# Shaping a minibinder against a Nocardia anti-sigma factor antagonist

The starting design is a 78-residue minibinder that lays its β-strands across a largely nonpolar helical surface of its target, an anti-sigma factor antagonist from Nocardia. None of these binders has been made or assayed, so all structures and binding effects are predictions.

Target sequence: MSRAVSIPHRAGPPRRAIAAQPPGPRDRLRVSLTAPSDTITLCALAGEVDFYTAELLRSRLFGALGNRASTVVVDLSRVTFFGVAGLRVLLEARARVEADGHRIRLVTGARCVDRLLAAARDVAVFDIADNLADAVLAA

Starting binder: NDSDFEEVTVNDGGEDRVIFPGRIKDKDGREVVVFVEIKLDRDGDWQVDALVAGMPPVKTRVRENEDGNVVVKLLILN

Computed backbone of the complex, before any changes:
Amino acid sequence: MSRAVSIPHRAGPPRRAIAAQPPGPRDRLRVSLTAPSDTITLCALAGEVDFYTAELLRSRLFGALGNRASTVVVDLSRVTFFGVAGLRVLLEARARVEADGHRIRLVTGARCVDRLLAAARDVAVFDIADNLADAVLAA
Amino acid sequence: NDSDFEEVTVNDGGEDRVIFPGRIKDKDGREVVVFVEIKLDRDGDWQVDALVAGMPPVKTRVRENEDGNVVVKLLILN
Repeated sequence: MSRAVSIPHRAGPPRRAIAAQPPGPRDRLRVSLTAPSDTITLCALAGEVDFYTAELLRSRLFGALGNRASTVVVDLSRVTFFGVAGLRVLLEARARVEADGHRIRLVTGARCVDRLLAAARDVAVFDIADNLADAVLAA
Repeated sequence: NDSDFEEVTVNDGGEDRVIFPGRIKDKDGREVVVFVEIKLDRDGDWQVDALVAGMPPVKTRVRENEDGNVVVKLLILN
């Protein structure tokens, strides 16, 4: 079944002038893993979470999920792009964490993250804190 | 095989990236929520990714129709 979005049509995609090739995933996304307390693993992100960088995020985040902390906090407040690939990783991580009886919490506040999560509210509801201090203290 | 795919037509409006929330039917006729992301890559080709509620695996294909709209084909692999 075909569906159309009511937005002005353009005739074919324009080919953009290609700037220098983007750096590899580690240069576009920084993932920092820390343990601010015995009960919290903090995964802080800065940069872009898209289909190029999602596997880096998945690898680092899932590598940390074996820790004994009862709460995993994913800090998205410094993310500059957040797409469906990132959302998929977070949904997989939530399923894994909750299967262990543990909690996952998101720190949001980046506009790109807030927009995607609002659009996805029918399929993806997360435990969200407005800032890192609230996420860590409420744990 | 192509007859098993559901299609979503997306007018990109000149954007490099479009996220289209939509609803499609699964194989049992039940409505499921889908998010489709299309993004123009650096070579000028559309790349597609999709997320379906409940997260079943999904096959995706993307093409441009005669009107210049992007058509995304989705097959939910339950």

Binder F35 rests against target V84, A119, A120 and V123, while binder L51 meets target L87 and L91. Binder E37 lies against target G83 and V84, and binder D49 and K39 form salt bridges with target R88 and D50, respectively. Every mutation is in the binder, and each variant is built on and compared with the current lead, the best design so far.

## V52A

What happens when binder V52, in strand 4, shrinks to alanine? Computed binding goes up, and V52A is carried forward. Neither residue makes a steady target contact, so the effect is probably indirect. The binder shifts, and its K39 is no longer near the like charge of target R28, which may relieve some repulsion.

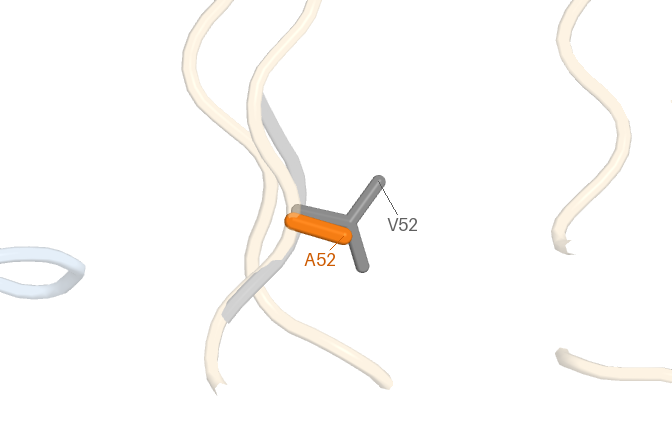
V52A, with the old binder overlaid on the new pose and no target residue near enough to draw; close-ups show old side chains gray, new ones orange and target residues blue. These views use one predicted model apiece and draw its polar contacts as dashes; only those that persist from model to model count as bonds in the text.

## E37R

How does reversing the charge of binder E37, in strand 3, play out? The variant scores far below the current lead. The glutamate touches target V84 and hydrogen-bonds to its backbone, whereas the arginine variant cannot be placed reliably. A longer, positive side chain probably cannot replace that hydrogen-bond acceptor.

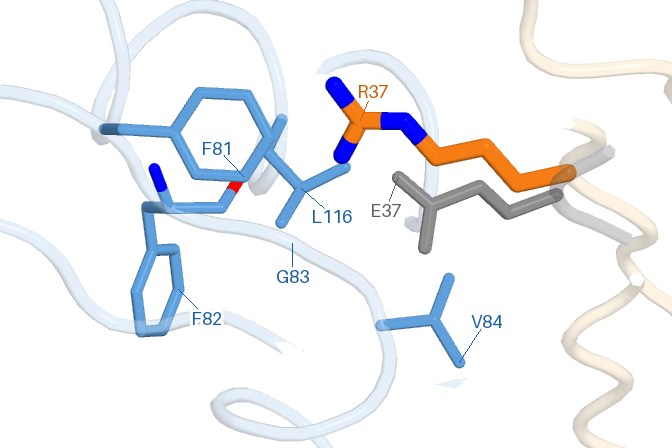
E37R, overlaid on the earlier pose, with target F81, F82, G83, V84 and L116.

## F35W, E37M and T60Y

What follows from F35W and E37M in strand 3, plus T60Y in strand 5? Predicted binding is much weaker, and no dependable complex emerges. In the current lead, binder F35 sits among nonpolar target residues, E37 bonds to the target backbone, and T60 has no lasting contact. Crowding or a lost hydrogen bond could be responsible, but the mutations are not separated.

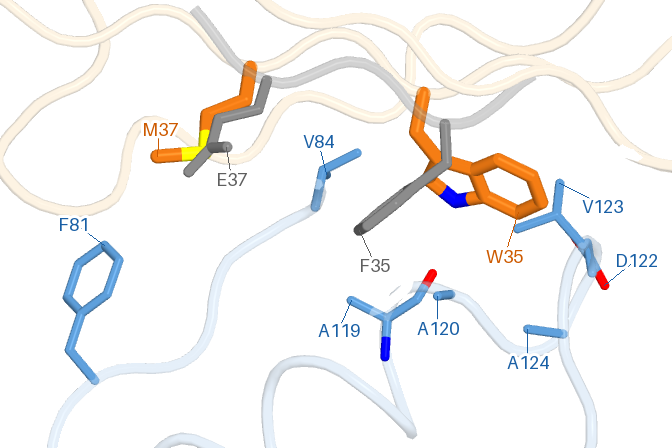
F35W and E37M, overlaid on the earlier pose, near target F81, V84, A119, A120 and V123.

## E37I, R42Y and L51M

How do E37I, R42Y and L51M fare together? Computed binding goes down sharply, leaving the binder's placement uncertain. Beforehand, binder R42, in a loop, only grazes target H9, and binder L51 contacts target L87 and L91. Isoleucine cannot reproduce the glutamate's hydrogen bond to target V84, which is one plausible cause.

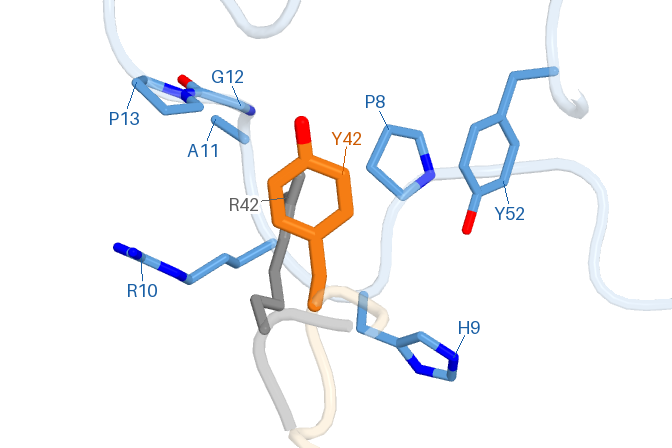
R42Y, overlaid on the earlier pose, with target P8 through P13 and Y52.

## D49W

What does tryptophan do in place of binder D49, in strand 4? It scores below the current lead. The ring keeps contact with target V84 and reaches target F51 as the binder moves, but the salt bridge to target R88 disappears. The charge pair appears to be worth more than the added nonpolar contact.

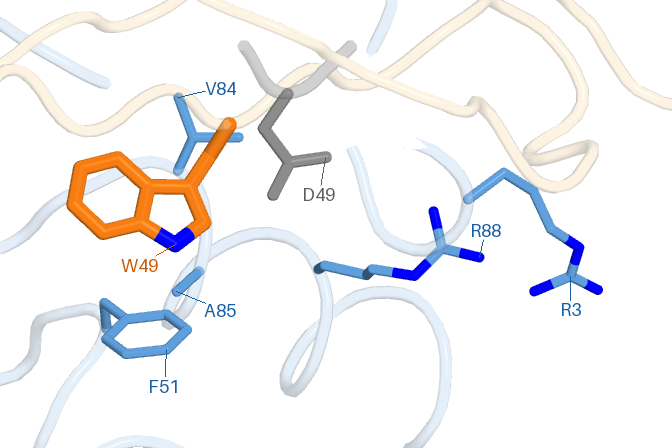
D49W with target R3, F51, V84, A85 and R88.

## L51G

What if binder L51, also in strand 4, becomes glycine? Predicted binding is far weaker, with no trustworthy bound arrangement. Leucine covers target L87 and L91, and glycine has no side chain to do so. Losing that hydrophobic packing probably explains the drop, although glycine may also loosen the strand.

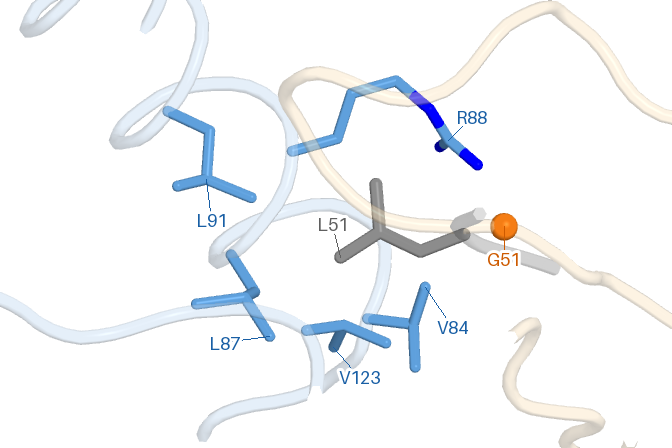
L51G, overlaid on the earlier pose, with target V84, L87, R88, L91 and V123.

## F35V

How does valine compare with phenylalanine at binder position 35? Computed binding goes up greatly, and this variant becomes the current lead. Valine keeps target A119, A120 and V123 while giving up V84 and L116. The binder repositions, and its M55 gains contact with target E92. A compact side chain that suits a β-strand may let the sheet settle better against the helices, even though it touches less of the target itself.

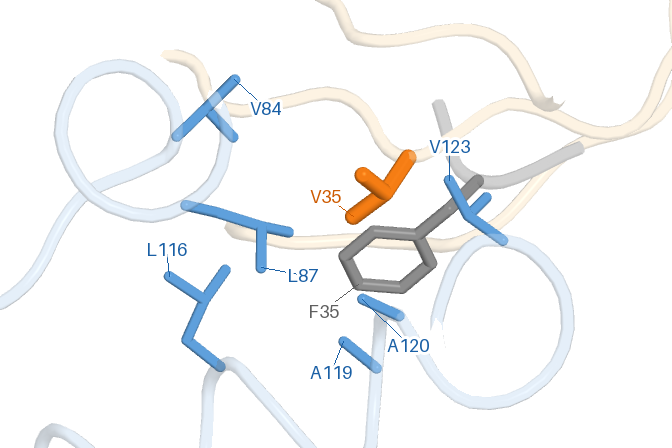
F35V with target V84, L87, L116, A119, A120 and V123.

## E37P, R42N and A50M

Where does the combination of E37P, R42N and A50M land? It scores far below the current lead and has no reliable pose. Before mutation, binder E37 bonds to the backbone of target V84, the backbone of binder A50 bonds to target R88, and binder R42 skims the target's N-terminal region. Proline removes the carboxylate and could distort strand 3, though its share of the loss is unknown.

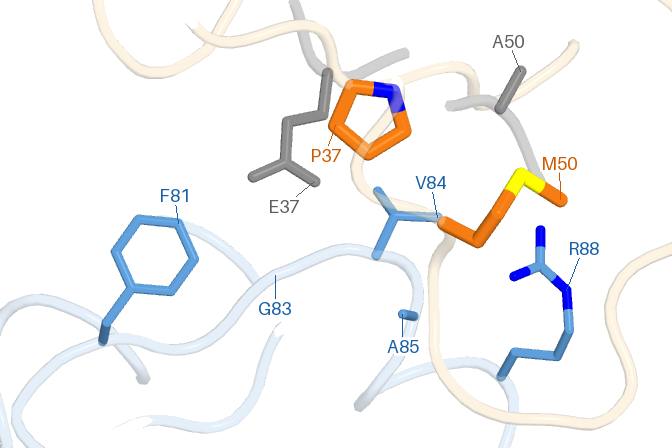
E37P and A50M, overlaid on the earlier pose, with target F81, G83, V84, A85 and R88.

## E15Q, L51M and M55H

What comes of pairing L51M with the loop mutations E15Q and M55H? Predicted binding is weaker. Binder position 15 has no steady contact either way, and M51 keeps the leucine's partners while adding target V84. Binder H55 retains target L91 but trades E92 for a hydrogen bond to the V123 backbone. The shifted pose also returns binder K39 to the vicinity of target R28, so repulsion may offset the new contacts.

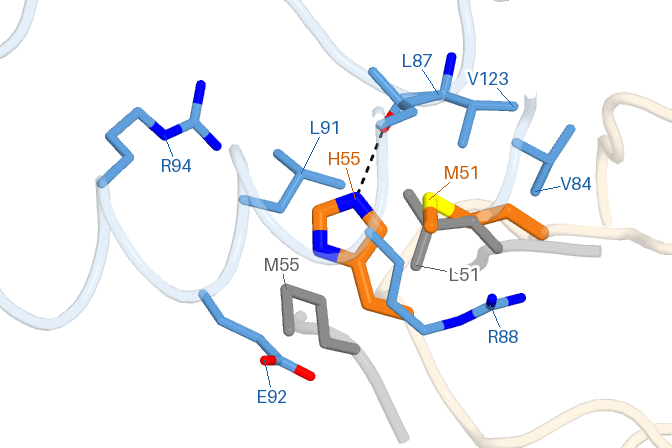
L51M and M55H with target V84, L87, R88, L91, E92 and V123.

## D12T, A53P and M55L

How do the loop mutations D12T, A53P and M55L affect the design? Computed binding goes down steeply. Binder T12 now brushes target P8, and binder P53 presses on target L91 and V123, where alanine hardly reaches V123. However, binder L55 loses the methionine's contacts with target L91 and E92. As the pose changes, binder V33 leaves target D122 and binder V35 leaves target A119 and V123, suggesting that the altered loops unseat the central strand.

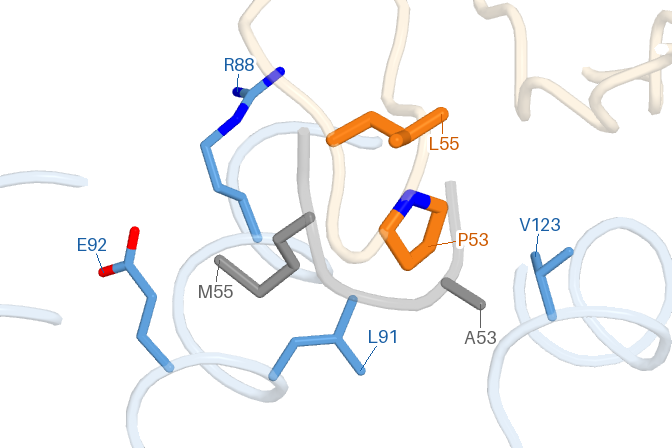
A53P and M55L with target R88, L91, E92 and V123.

## D67Q

What is the effect of replacing binder D67 with neutral glutamine? Predicted binding is essentially unchanged, and the current lead stays. Neither residue at this loop position holds a target contact, so its charge seems to matter little.

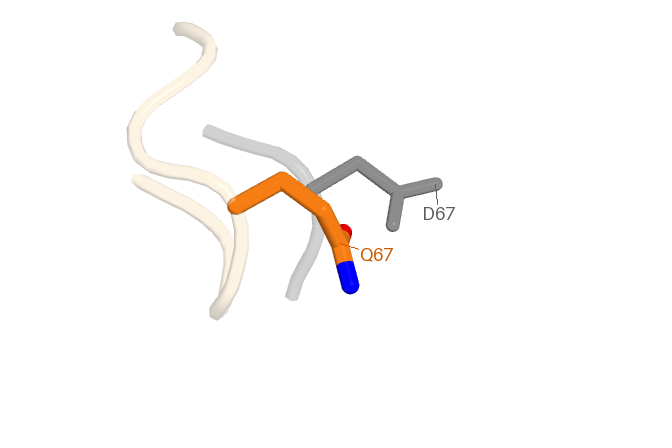
D67Q, with no target residue near enough to draw.

## A52L

What happens when binder A52 grows to leucine? The variant scores far below the current lead. Both residues only graze target V123, so direct contacts do not explain the result. The pose does move, and since alanine also outperforms valine here, bulk may alter how the binder seats itself.

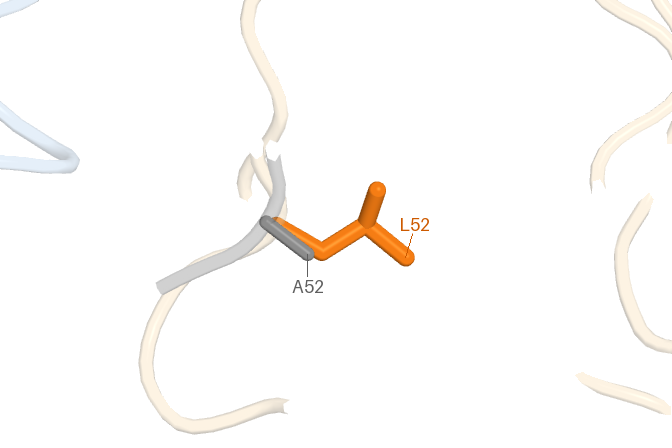
A52L, with no target residue in drawing range.

## V33P, K39F and R42P

What do V33P and K39F in strand 3 do alongside the loop mutation R42P? Predicted binding is stronger, and all three enter the current lead. Binder P33 keeps the contact with target D122. Binder F39 lies against target F51 and Y52, whereas the lysine touches F81, and binder P42 turns a glancing contact with target P22 into packing.

In the new pose, binder R17 gains salt bridges to target E48 and D50, although it loses its bond to the target F82 backbone and approaches the positive target R28. Aromatic packing and the new charge pairs may both help, but no single mutation can take the credit.

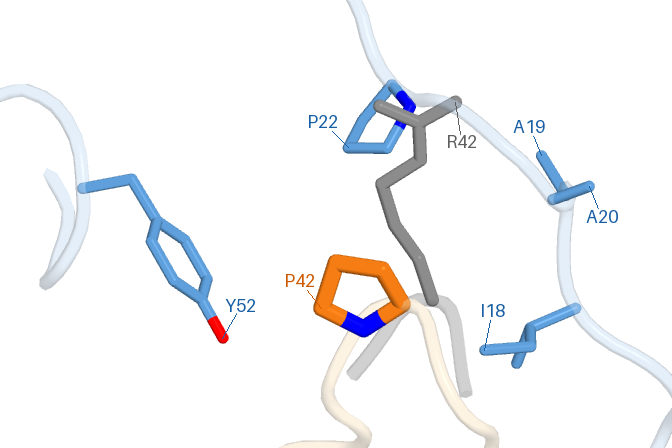
R42P, with the old binder overlaid on the new pose, beside target I18, A19, A20, P22 and Y52.

## R23F, E31I and W46S

How does the binder respond to R23F, E31I and W46S, in strands 2, 3 and 4? Computed binding goes down. Binder F23 still touches target D122, but the salt bridge to it and a backbone hydrogen bond to target R3 are gone. Binder I31 loses the glutamate's salt bridge to R3, while position 46 has no steady contact in either form. Binder E7 and V8 also lose contacts with target R3 and V5, suggesting a looser hold on the target's N-terminal strand.

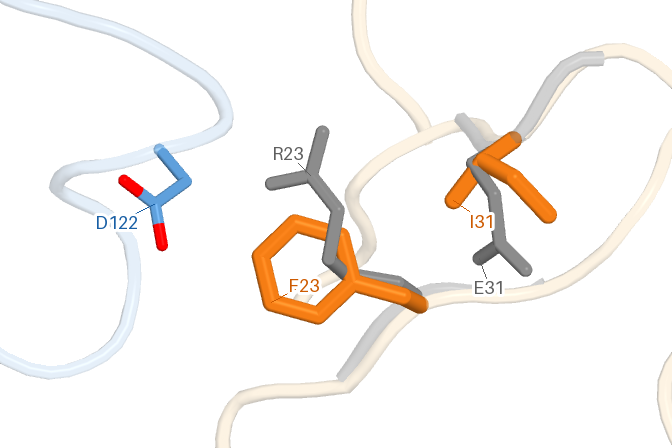
R23F and E31I, with the old binder overlaid on the new pose, beside target D122.

## V35W

What does tryptophan alone do at binder position 35? Predicted binding is much weaker. The ring adds target L87 and L116 and gives up V84, but the binder shifts. Its I19 moves off target L116 and onto G83, its P21 leaves target A119, and its E7 loses a backbone bond to target R3. As with phenylalanine, bulk here appears to compromise the wider fit.

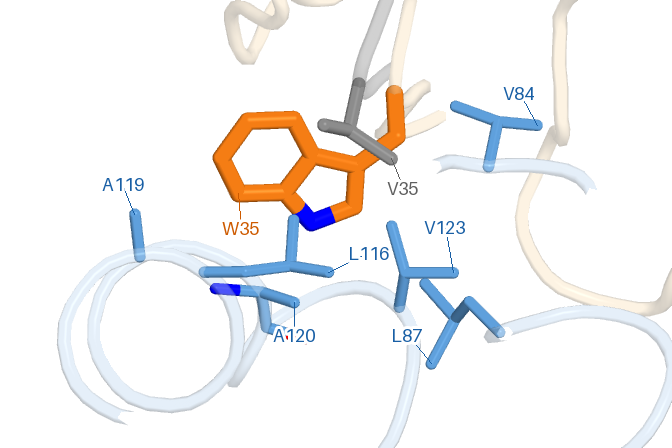
V35W with target V84, L87, L116, A119, A120 and V123.

## R23Y, V35F and L51W

Where do the aromatic mutations R23Y, V35F and L51W leave the design? It scores far below the current lead, with no convincing placement. Tyrosine cannot keep the salt bridge from binder R23 to target D122, and large rings replace the aliphatic V35 and L51 facing the target helices. Crowding is plausible, though of these swaps only valine versus phenylalanine has been compared alone.

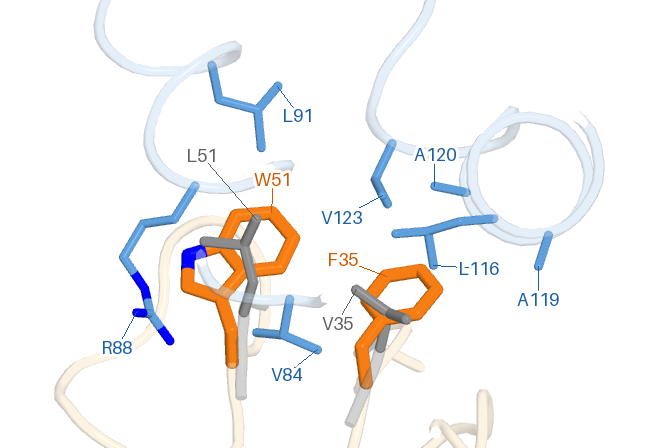
V35F and L51W with target V84, R88, L91, L116, A119, A120 and V123.

## P56L

What changes when binder P56, in a loop, becomes leucine? Computed binding stays about level, and the mutation is not kept. Neither residue engages the target steadily. Neighboring binder M55 loses its contact with target E92, which suggests that this contact contributes little.

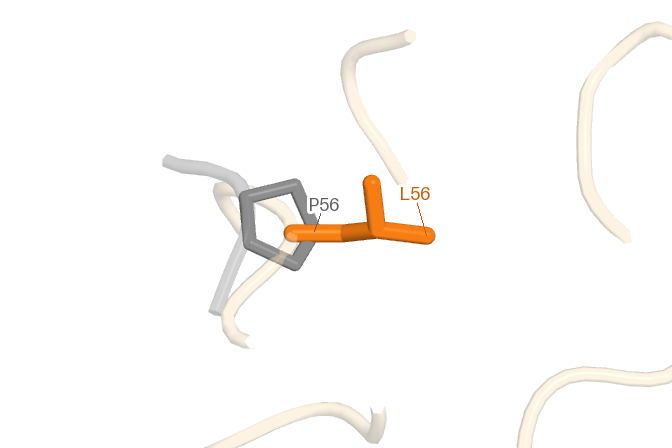
P56L, with no target residue close enough to show.

## D43T

How does threonine compare with aspartate at binder loop position 43? The variant scores about the same, so the current lead stands. Aspartate has no lasting contact, while threonine brushes target I18 and binder P42 gains target Y52. These peripheral additions seem too small to matter.

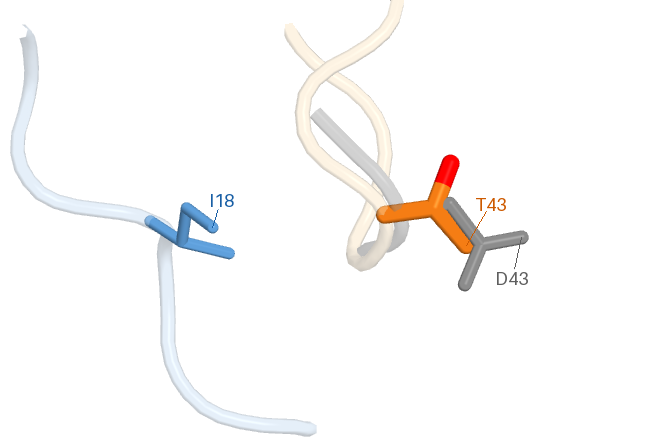
D43T with target I18.

## What this target wants from a binder

The best design overall carries V33P, F35V, K39F, R42P and V52A. Its predicted binding is far stronger than that of the start, and its interface is modelled with confidence.

Final binder: NDSDFEEVTVNDGGEDRVIFPGRIKDKDGREVPVVVEIFLDPDGDWQVDALAAGMPPVKTRVRENEDGNVVVKLLILN

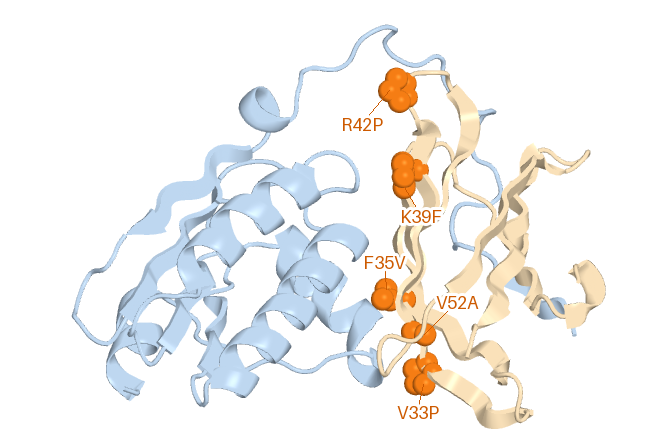
The whole final complex, with the target pale blue, the binder pale orange and side chains that differ from the start as orange spheres.

The predictions favor moderately sized aliphatic side chains against the target helices: valine at binder position 35, facing target V84, A119, A120 and V123, and leucine at 51, facing target L87, R88, L91 and V123. They also favor a small alanine at binder position 52, despite its scant contact.

Around this core, they favor acidic residues, with binder E37 bonding to the target V84 backbone and binder D49 pairing with target R88. Evidence from combined mutations is less certain, but supports binder R23 and E31 opposite target D122 and R3, and binder F39 against target F51 and Y52, accompanied by prolines at binder positions 33 and 42.

The predictions disfavor aromatic rings at binder position 35, added bulk at 52, glycine at 51, and mutations that remove the polar links at 37 and 49. They give little reward for touching more target residues when doing so disturbs the fit of the whole sheet.